# Fitting a nanobody to a helicase-associated domain

How does a binder cover a greasy surface without stranding the polar groups beside it? This site, on a helicase-associated domain-containing protein from Arthrobacter, mixes leucines and aromatic rings with acidic and basic side chains, across helices and loops. Burying the former pays only if the latter keep a partner or access to water.

Target sequence: MVDEATRTRARRADLSWKRHLEDLAAFHAHYGRTPSSIRPVNAGEERLARWWHRQLVAAGRQLLTAEQACLLDNLFSPNAMDDLAAC

Starting nanobody: QVQLVESGGGLVQAGGSLRLSCAASGSIFIILAGGWYRQAPGKERELVAAIRLFAKINYADSVKGRFTISRDNAKNTVYLQMNSLKPEDTAVYYCNFALSIEDGVGFPVGSYWGKGTPVTVSS

Structure prediction before any mutation:
């Protein structure tokens, strides 16, 4: 049985993750590229690039939830002829 | 410059199988999304199958249950296993990748096409 403090930490972590996803989506919409840790336009891009790298590593370790994997896949939607799928 | 290398096409009898491959070569690319399209003579190009970075998959209804798309990230390769082939599957098959660069440099997310590989399914 998990306690309330554990449930609260999990909710906060989920909200933080989704906030980073929103930032990545906005970055991609604005710049048309993934964020760079090598040539960032600012410290915000550098932090976002490190977060993005952690998601790639997490995917390789099967640590992403099905929802997280789906949301990341939808972020860089395929060509205009590809279907968007709900998560 | 990105180069996509397609292979695995050819002539096969109905009911047979083929495995198509498409690789991004020449650099350290990440396939954000990959897919196969086909174009039969006199028809528009249509999506056959797509696979994304975190393995979300879409298939055309006409190939569901017969075709399987997969990826090998270590080889930067996407595969299309085509089973139970029918004459109506006859077409030129094109791979299409949305690519980025792994090393954190930041690379325009773009769409890249292979030159096409013919598949002919005879009765």
């Amino acid at each position: 049985m998990v306690d309330e403090a554990t449930r609260t930490r999990a909710r906060r972590a989920d909200l933080s993750w989704k906030r980073h996803l929103e930032d990545l989506a906005a970055f991609h919409a604005h710049y048309g590229r993934t964020p760079s840790s090598i040539r960032p336009v600012n410290a915000g891009e550098e932090r976002l690039a490190r977060w993005w790298h952690r998601q790639l590593v997490a995917a390789g370790r099967q640590l992403l939830t099905a929802e997280q994997a789906c949301l990341l896949d939808n972020l860089f939607s395929p060509n205009a002829m590809d279907d968007l799928a709900a998560c | 410059q990105v180069q996509l290398v397609e292979s695995g096409g050819g002539l096969v009898q109905a009911g047979g199988s083929l495995r198509l491959s498409c690789a991004a070569s020449g650099s350290i690319f990440i396939i954000l999304a990959g897919g196969w399209y086909r174009q039969a003579p006199g028809k528009e190009r249509e999506l056959v199958a797509a696979i994304r970075l975190f393995a979300k998959i879409n298939y055309a209804d006409s190939v569901k249950g017969r075709f399987t798309i997969s990826r090998d990230n270590a080889k930067n390769t996407v595969y299309l296993q085509m089973n139970s082939l029918k004459p109506e599957d006859t077409a030129v098959y094109y791979c299409n990748f949305a690519l980025s660069i792994e090393d954190g440099v930041g690379f325009p997310v773009g769409s890249y096409w292979g030159k096409g590989t013919p598949v002919t399914v005879s009765s």

Every structure here is modeled, and every verdict on binding is a prediction drawn from those models. Numbering is sequential along each chain, with no antibody scheme, and residues belong to the nanobody unless marked as the target's. Each round mutates the parent sequence, the best design so far.

## Round 1

Is F54→I with P108→Y an upgrade? No, a predicted downgrade. In CDR2, F54 lies among target W52, L56, A59, L64, A69 and L72, while P108 in CDR3 only skims the target. Isoleucine may fill that hydrophobic patch less well, but the variant has no reliable pose to check.

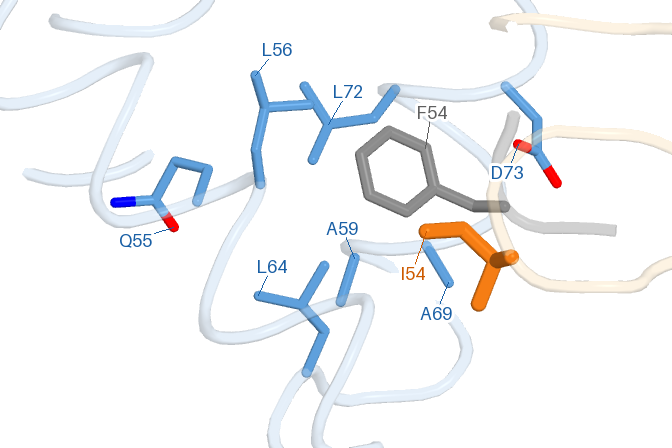
F54→I near target L56, L64 and L72, with the old side chain gray, the new one orange and target residues blue. Throughout, dashed lines are the polar contacts of just the one model drawn; the discussion ignores those that don't recur across predictions.

## Round 2

Would you keep L32→K, V105→P, G106→L and F107→V? Drop them; predicted binding suffers. The three CDR3 positions touch the target only lightly, but L32 in CDR1 rests against target F76. A charge beside that ring may be costly, though the model cannot place this variant with confidence.

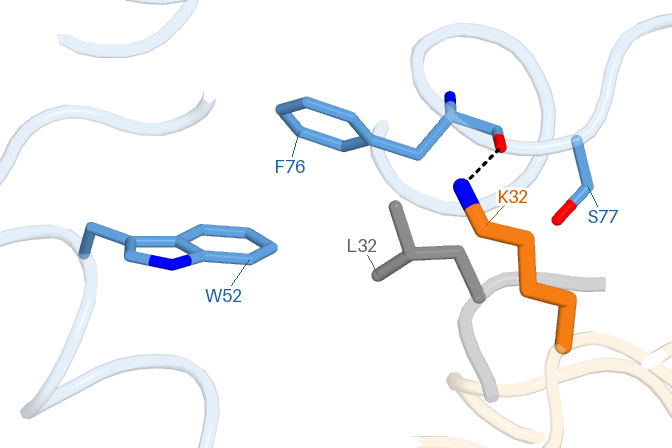
L32→K near target W52 and F76.

## Round 3

How does V105→S with P108→I rank against the parent sequence? Level in predicted binding, so the parent stays. Both positions remain on the fringe, near target R33, where side-chain identity may matter little. New contacts from F29 to target L56 and from the F107 backbone to target T34 bring no net gain.

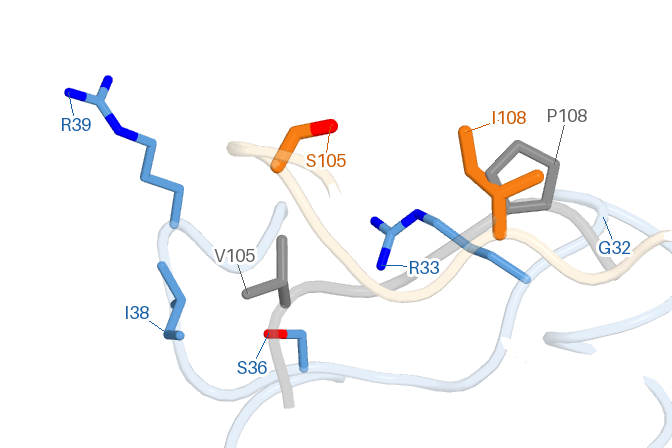
P108→I and V105→S near target G32, R33 and I38.

## Round 4

Are R52→N, K56→Y, G106→A and P108→F an upgrade? No, the prediction is a downgrade. R52 and K56 both lie against target D73, and R52 hydrogen-bonds to target N74. Removing positive charge beside an aspartate is a plausible cost, but no dependable pose emerges to confirm it.

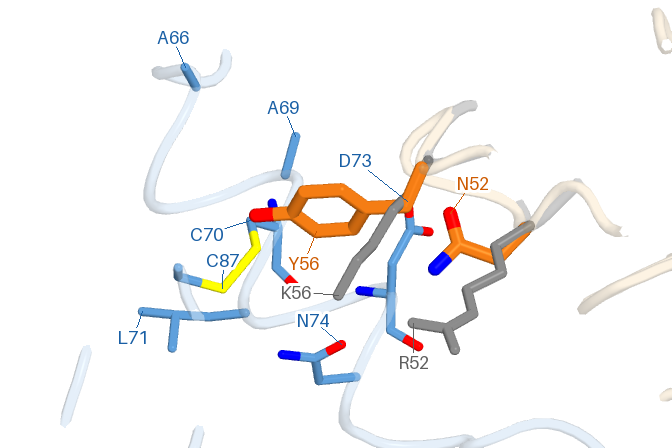
K56→Y and R52→N, laid onto the parent's pose, near target C70, D73 and N74.

## Round 5

Would you keep F54→T with V109→I? Drop the pair; modeled binding suffers. Threonine gives up the large ring at 54, while isoleucine adds bulk where V109 meets target H28 and R33. With the pose uncertain, the contacts cannot say which matters.

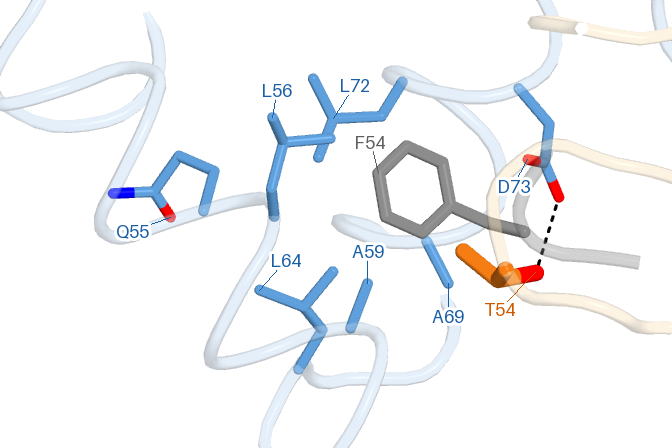
F54→T near target L56, A69 and D73.

## Round 6

Where does A50→H with S100→G rank? Below the parent sequence in predicted binding. A50 has no steady contact, and S100 hydrogen-bonds to target T34. Histidine might crowd its surroundings and glycine might loosen CDR3, but no trustworthy pose tests either idea.

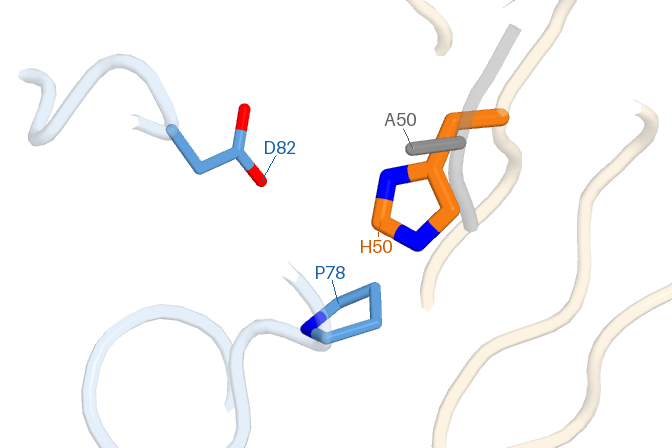
A50→H near target P78 and D82.

## Round 7

Do L32→R, F54→S, D103→E and S111→N make an upgrade? No, a computed downgrade. Positions 103 and 111 contribute little contact, whereas L32 and F54 both cover hydrophobic target surface. Making both polar is the likelier problem, although the binder's placement is unresolved.

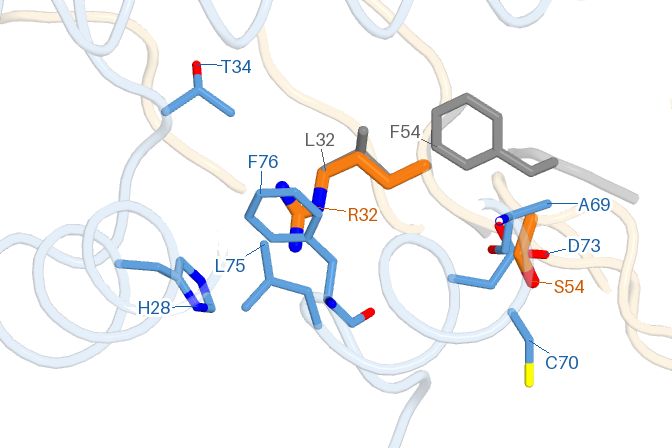
F54→S and L32→R, laid onto the parent's pose, near target A69, D73 and F76.

## Round 8

Is F54→L with P108→L worth keeping? Drop it; binding is expected to suffer. Leucine keeps 54 hydrophobic but trades a flat ring for a branched chain, and losing proline frees the CDR3 backbone. No convincing pose results, so the cause stays open.

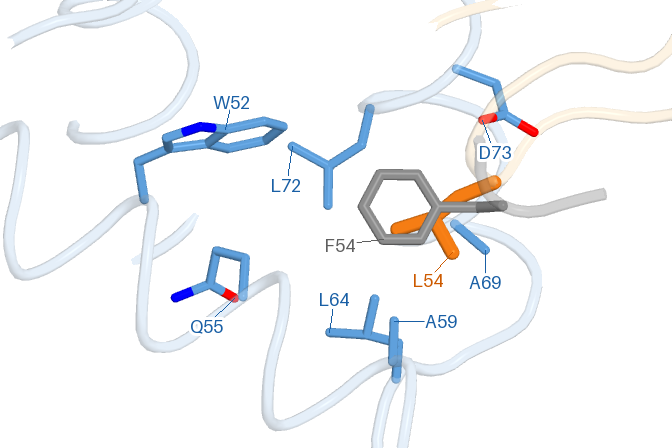
F54→L, laid onto the parent's pose, near target W52, L64 and L72.

## Round 9

How should F29→Y with F54→T be ranked? Above the parent sequence in predicted binding, and it becomes the new parent. T54 covers less surface than the ring but adds a side-chain hydrogen bond to target D73, keeping the backbone one. Meanwhile I30, L32 and L53 reach target L56, W52 and L72 respectively, perhaps compensating for the ring, and K56 loses its backbone bond to target D73.

Y29 makes no steady contact. Yet F54→T fared worse in round 5, so its companion mutation evidently matters, in a way the contacts don't explain.

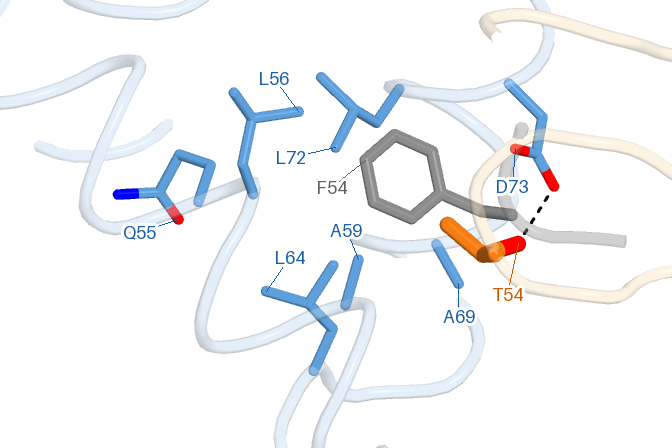
F54→T near target A69, L72 and D73.

## Round 10

Is N58→R with F107→H an upgrade? No, a predicted downgrade. In this parent, F107 pairs its backbone with target T34 and leans on target S36. H107 loses both interactions, and S100 also lets go of target T34, suggesting a looser CDR3. R58 merely grazes target M81 and D83.

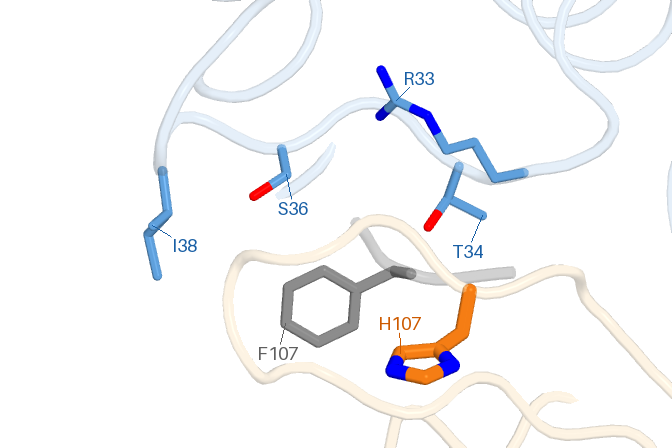
F107→H near target R33, T34 and S36.

## Round 11

Would you keep E102→K with V109→Y? Drop it; predicted binding suffers badly. V109 nestles against target H28, R33 and F76, with a backbone bond to target G32. Y109 meets only target T34 and F76, the pose shifts, and S100 and F107 lose their bonds to target T34. Position 102 has no steady contact either way, so an oversized tyrosine is the natural suspect.

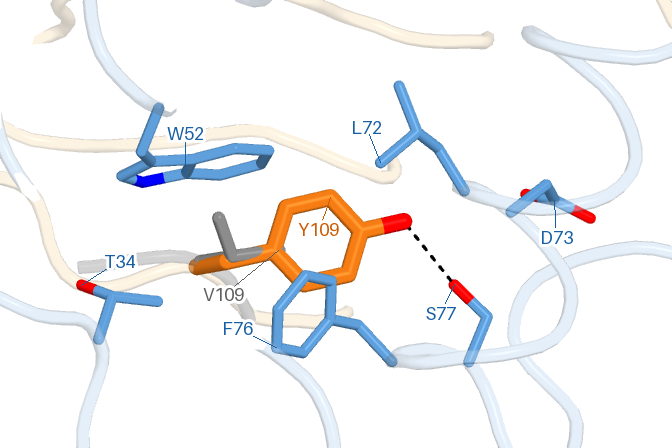
V109→Y, with the old binder laid onto the new pose, near target T34, W52 and F76.

## Round 12

Where do I30→A, K56→R, F107→L and V109→I rank? Above the parent sequence in modeled binding, and all four carry forward. K56 only brushed target D73, but R56 forms a salt bridge with it and lies along target A69 and C70. L107 adds a backbone hydrogen bond to target T34, which I109 now touches too, though the bond to target G32 goes.

A30 still meets target L56, and Y29 joins it while hydrogen-bonding to target H53, perhaps using the room alanine leaves. No single mutation can claim the gain.

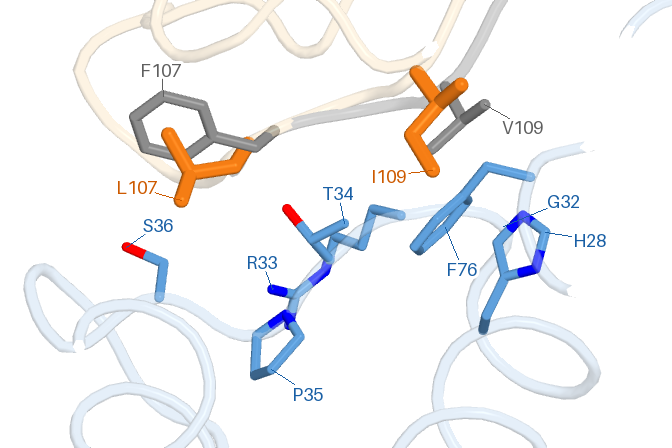
V109→I and F107→L near target H28, T34, S36 and F76.

## Round 13

Is A30→M with T54→M an upgrade? No, it is predicted to be a downgrade. M54 reaches target W52, A59 and L72 but cannot replace threonine's hydroxyl bond to target D73. M30 makes only glancing contact, Y29 loses target H53 and L56, and L32 loses target W52. The added bulk seems to displace useful neighbors.

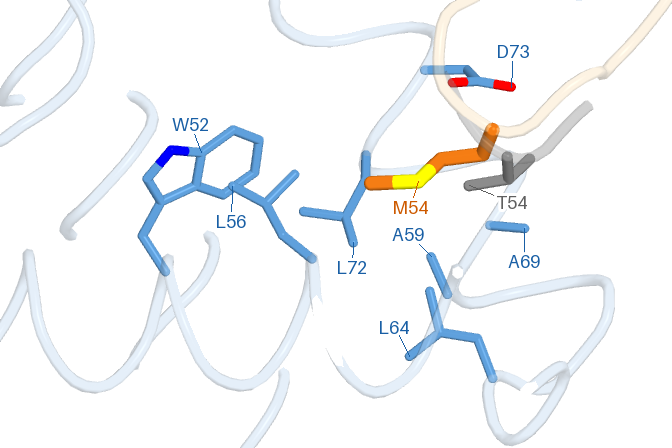
T54→M near target W52, L72 and D73.

## Round 14

Keep or drop Y29→F, R52→I, L53→E and N58→D? Drop them; computed binding falls sharply. F29 lacks the hydroxyl that bonds to target H53, and E53 puts a charge where leucine touches target W52, L56 and L72. CDR2 also turns more negative while facing target D73. Any of these could hurt, and no credible pose survives.

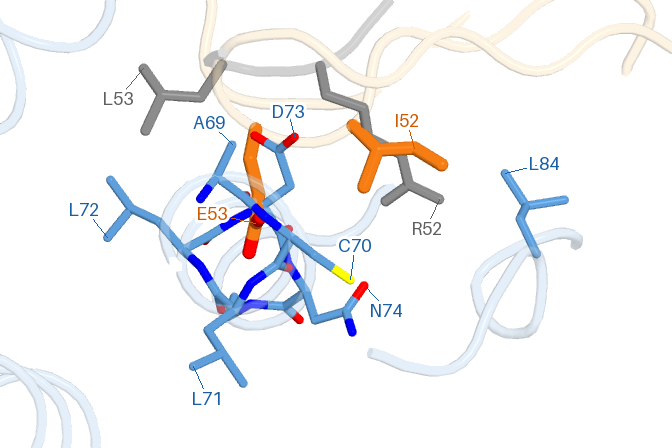
L53→E and R52→I, laid onto the parent's pose, near target L72, D73 and N74.

## Round 15

How do A30→G, R52→S, R56→S and L107→I rank? Far below the parent sequence in predicted binding. S52 hydrogen-bonds to target D73, but the salt bridge from 56 is gone. G30 loses target L56, I107 loses its backbone bonds to target T34, and the pose shifts. Weakening all three CDRs probably outweighs the new bond.

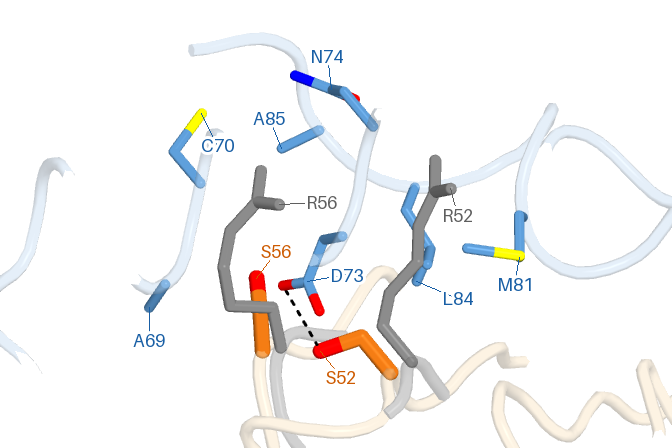
R52→S and R56→S near target C70, D73 and N74.

## Round 16

Are L32→F, T54→K, G106→A and I109→V an upgrade? No, a large predicted downgrade. L32 sits against target W52 and F76, where a ring may not fit. Lysine could attract target D73, but it replaces a compact hydrogen-bonding residue beside hydrophobic surface. The two CDR3 changes are small, though without a settled pose they cannot be cleared.

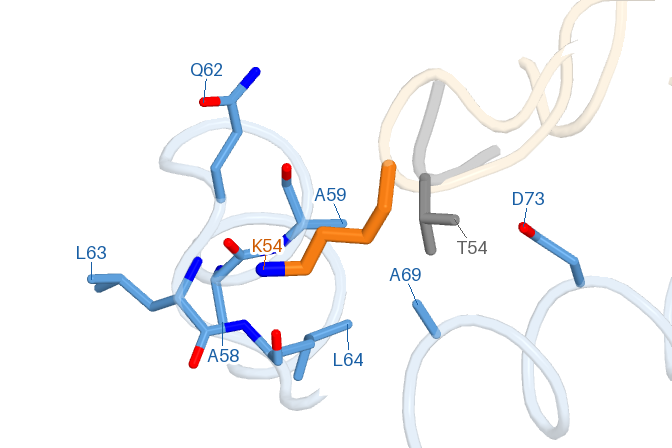
T54→K, laid onto the parent's pose, near target L64, A69 and D73.

## Round 17

Would you keep R56→H with G104→S? Drop it; expected binding suffers. Shorter and mostly uncharged, histidine loses the salt bridge to target D73 and the contacts with target A69 and C70. Position 104 stays peripheral, near target R39, so the loss of arginine is the likelier cause.

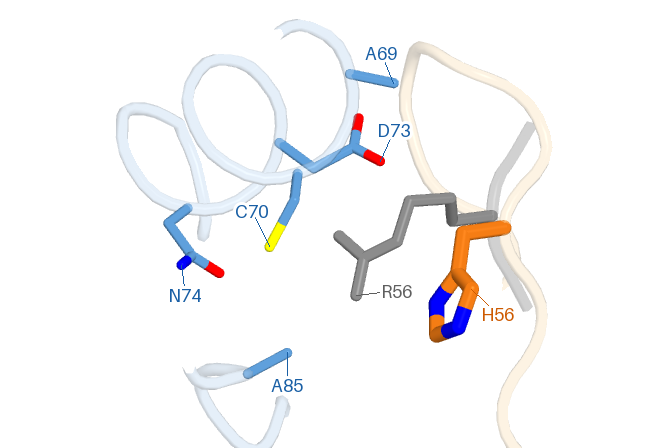
R56→H near target A69, C70 and D73.

## Round 18

How does S100→I with S111→D rank? Above the parent sequence in predicted binding, so both are kept. Position 100 trades a hydrogen bond to target T34 for hydrophobic contact with target W52. L53 leaves that tryptophan and gains target A59, while I109 loses target R33. Covering the ring plausibly drives the gain, although D111, with no steady contact, could act indirectly.

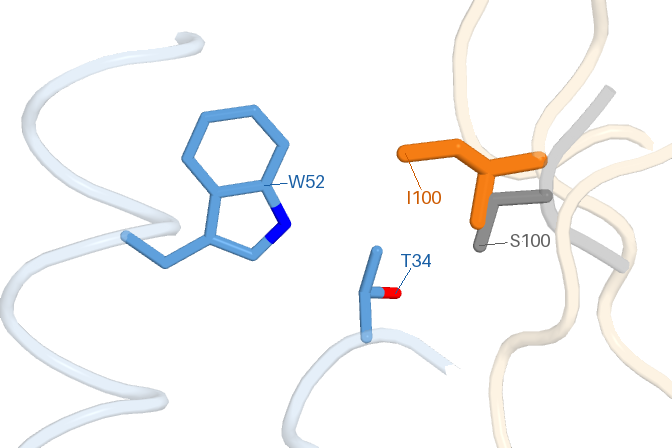
S100→I near target T34 and W52.

## What this target wants

The round 18 design is the best overall, predicted to bind far better than the start, with a confidently modeled interface.

Final nanobody: QVQLVESGGGLVQAGGSLRLSCAASGSIYAILAGGWYRQAPGKERELVAAIRLTARINYADSVKGRFTISRDNAKNTVYLQMNSLKPEDTAVYYCNFALIIEDGVGLPIGDYWGKGTPVTVSS

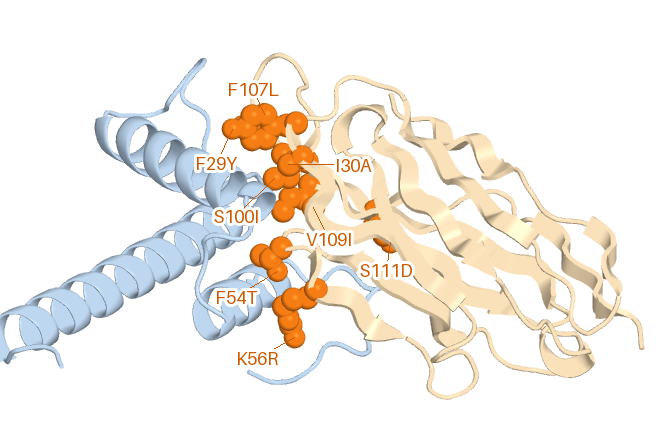
The whole final complex, with the target pale blue, the binder pale orange and side chains that differ from the start as orange spheres.

The predictions favor surrounding target D73 with CDR2: backbone hydrogen bonds from 53 and 54, a threonine hydroxyl at 54, and arginines at 52 and 56, the latter forming the salt bridge.

On the hydrophobic surface they favor aliphatic side chains. L32 and I100 cover target W52, L32 and I109 meet target F76, and L53 lies against target L56, A59 and L72. A small A30 accompanies Y29, which bonds to target H53, while L107 holds CDR3 to target T34 through its backbone.

They disfavor variants that put charge at 32, 53 or 54, strip positive charge from beside target D73, place tyrosine at 109, or break the backbone pairing at 107. Because every mutation is tested in company, these are preferences for combinations, and a residue's value can change with its neighbors.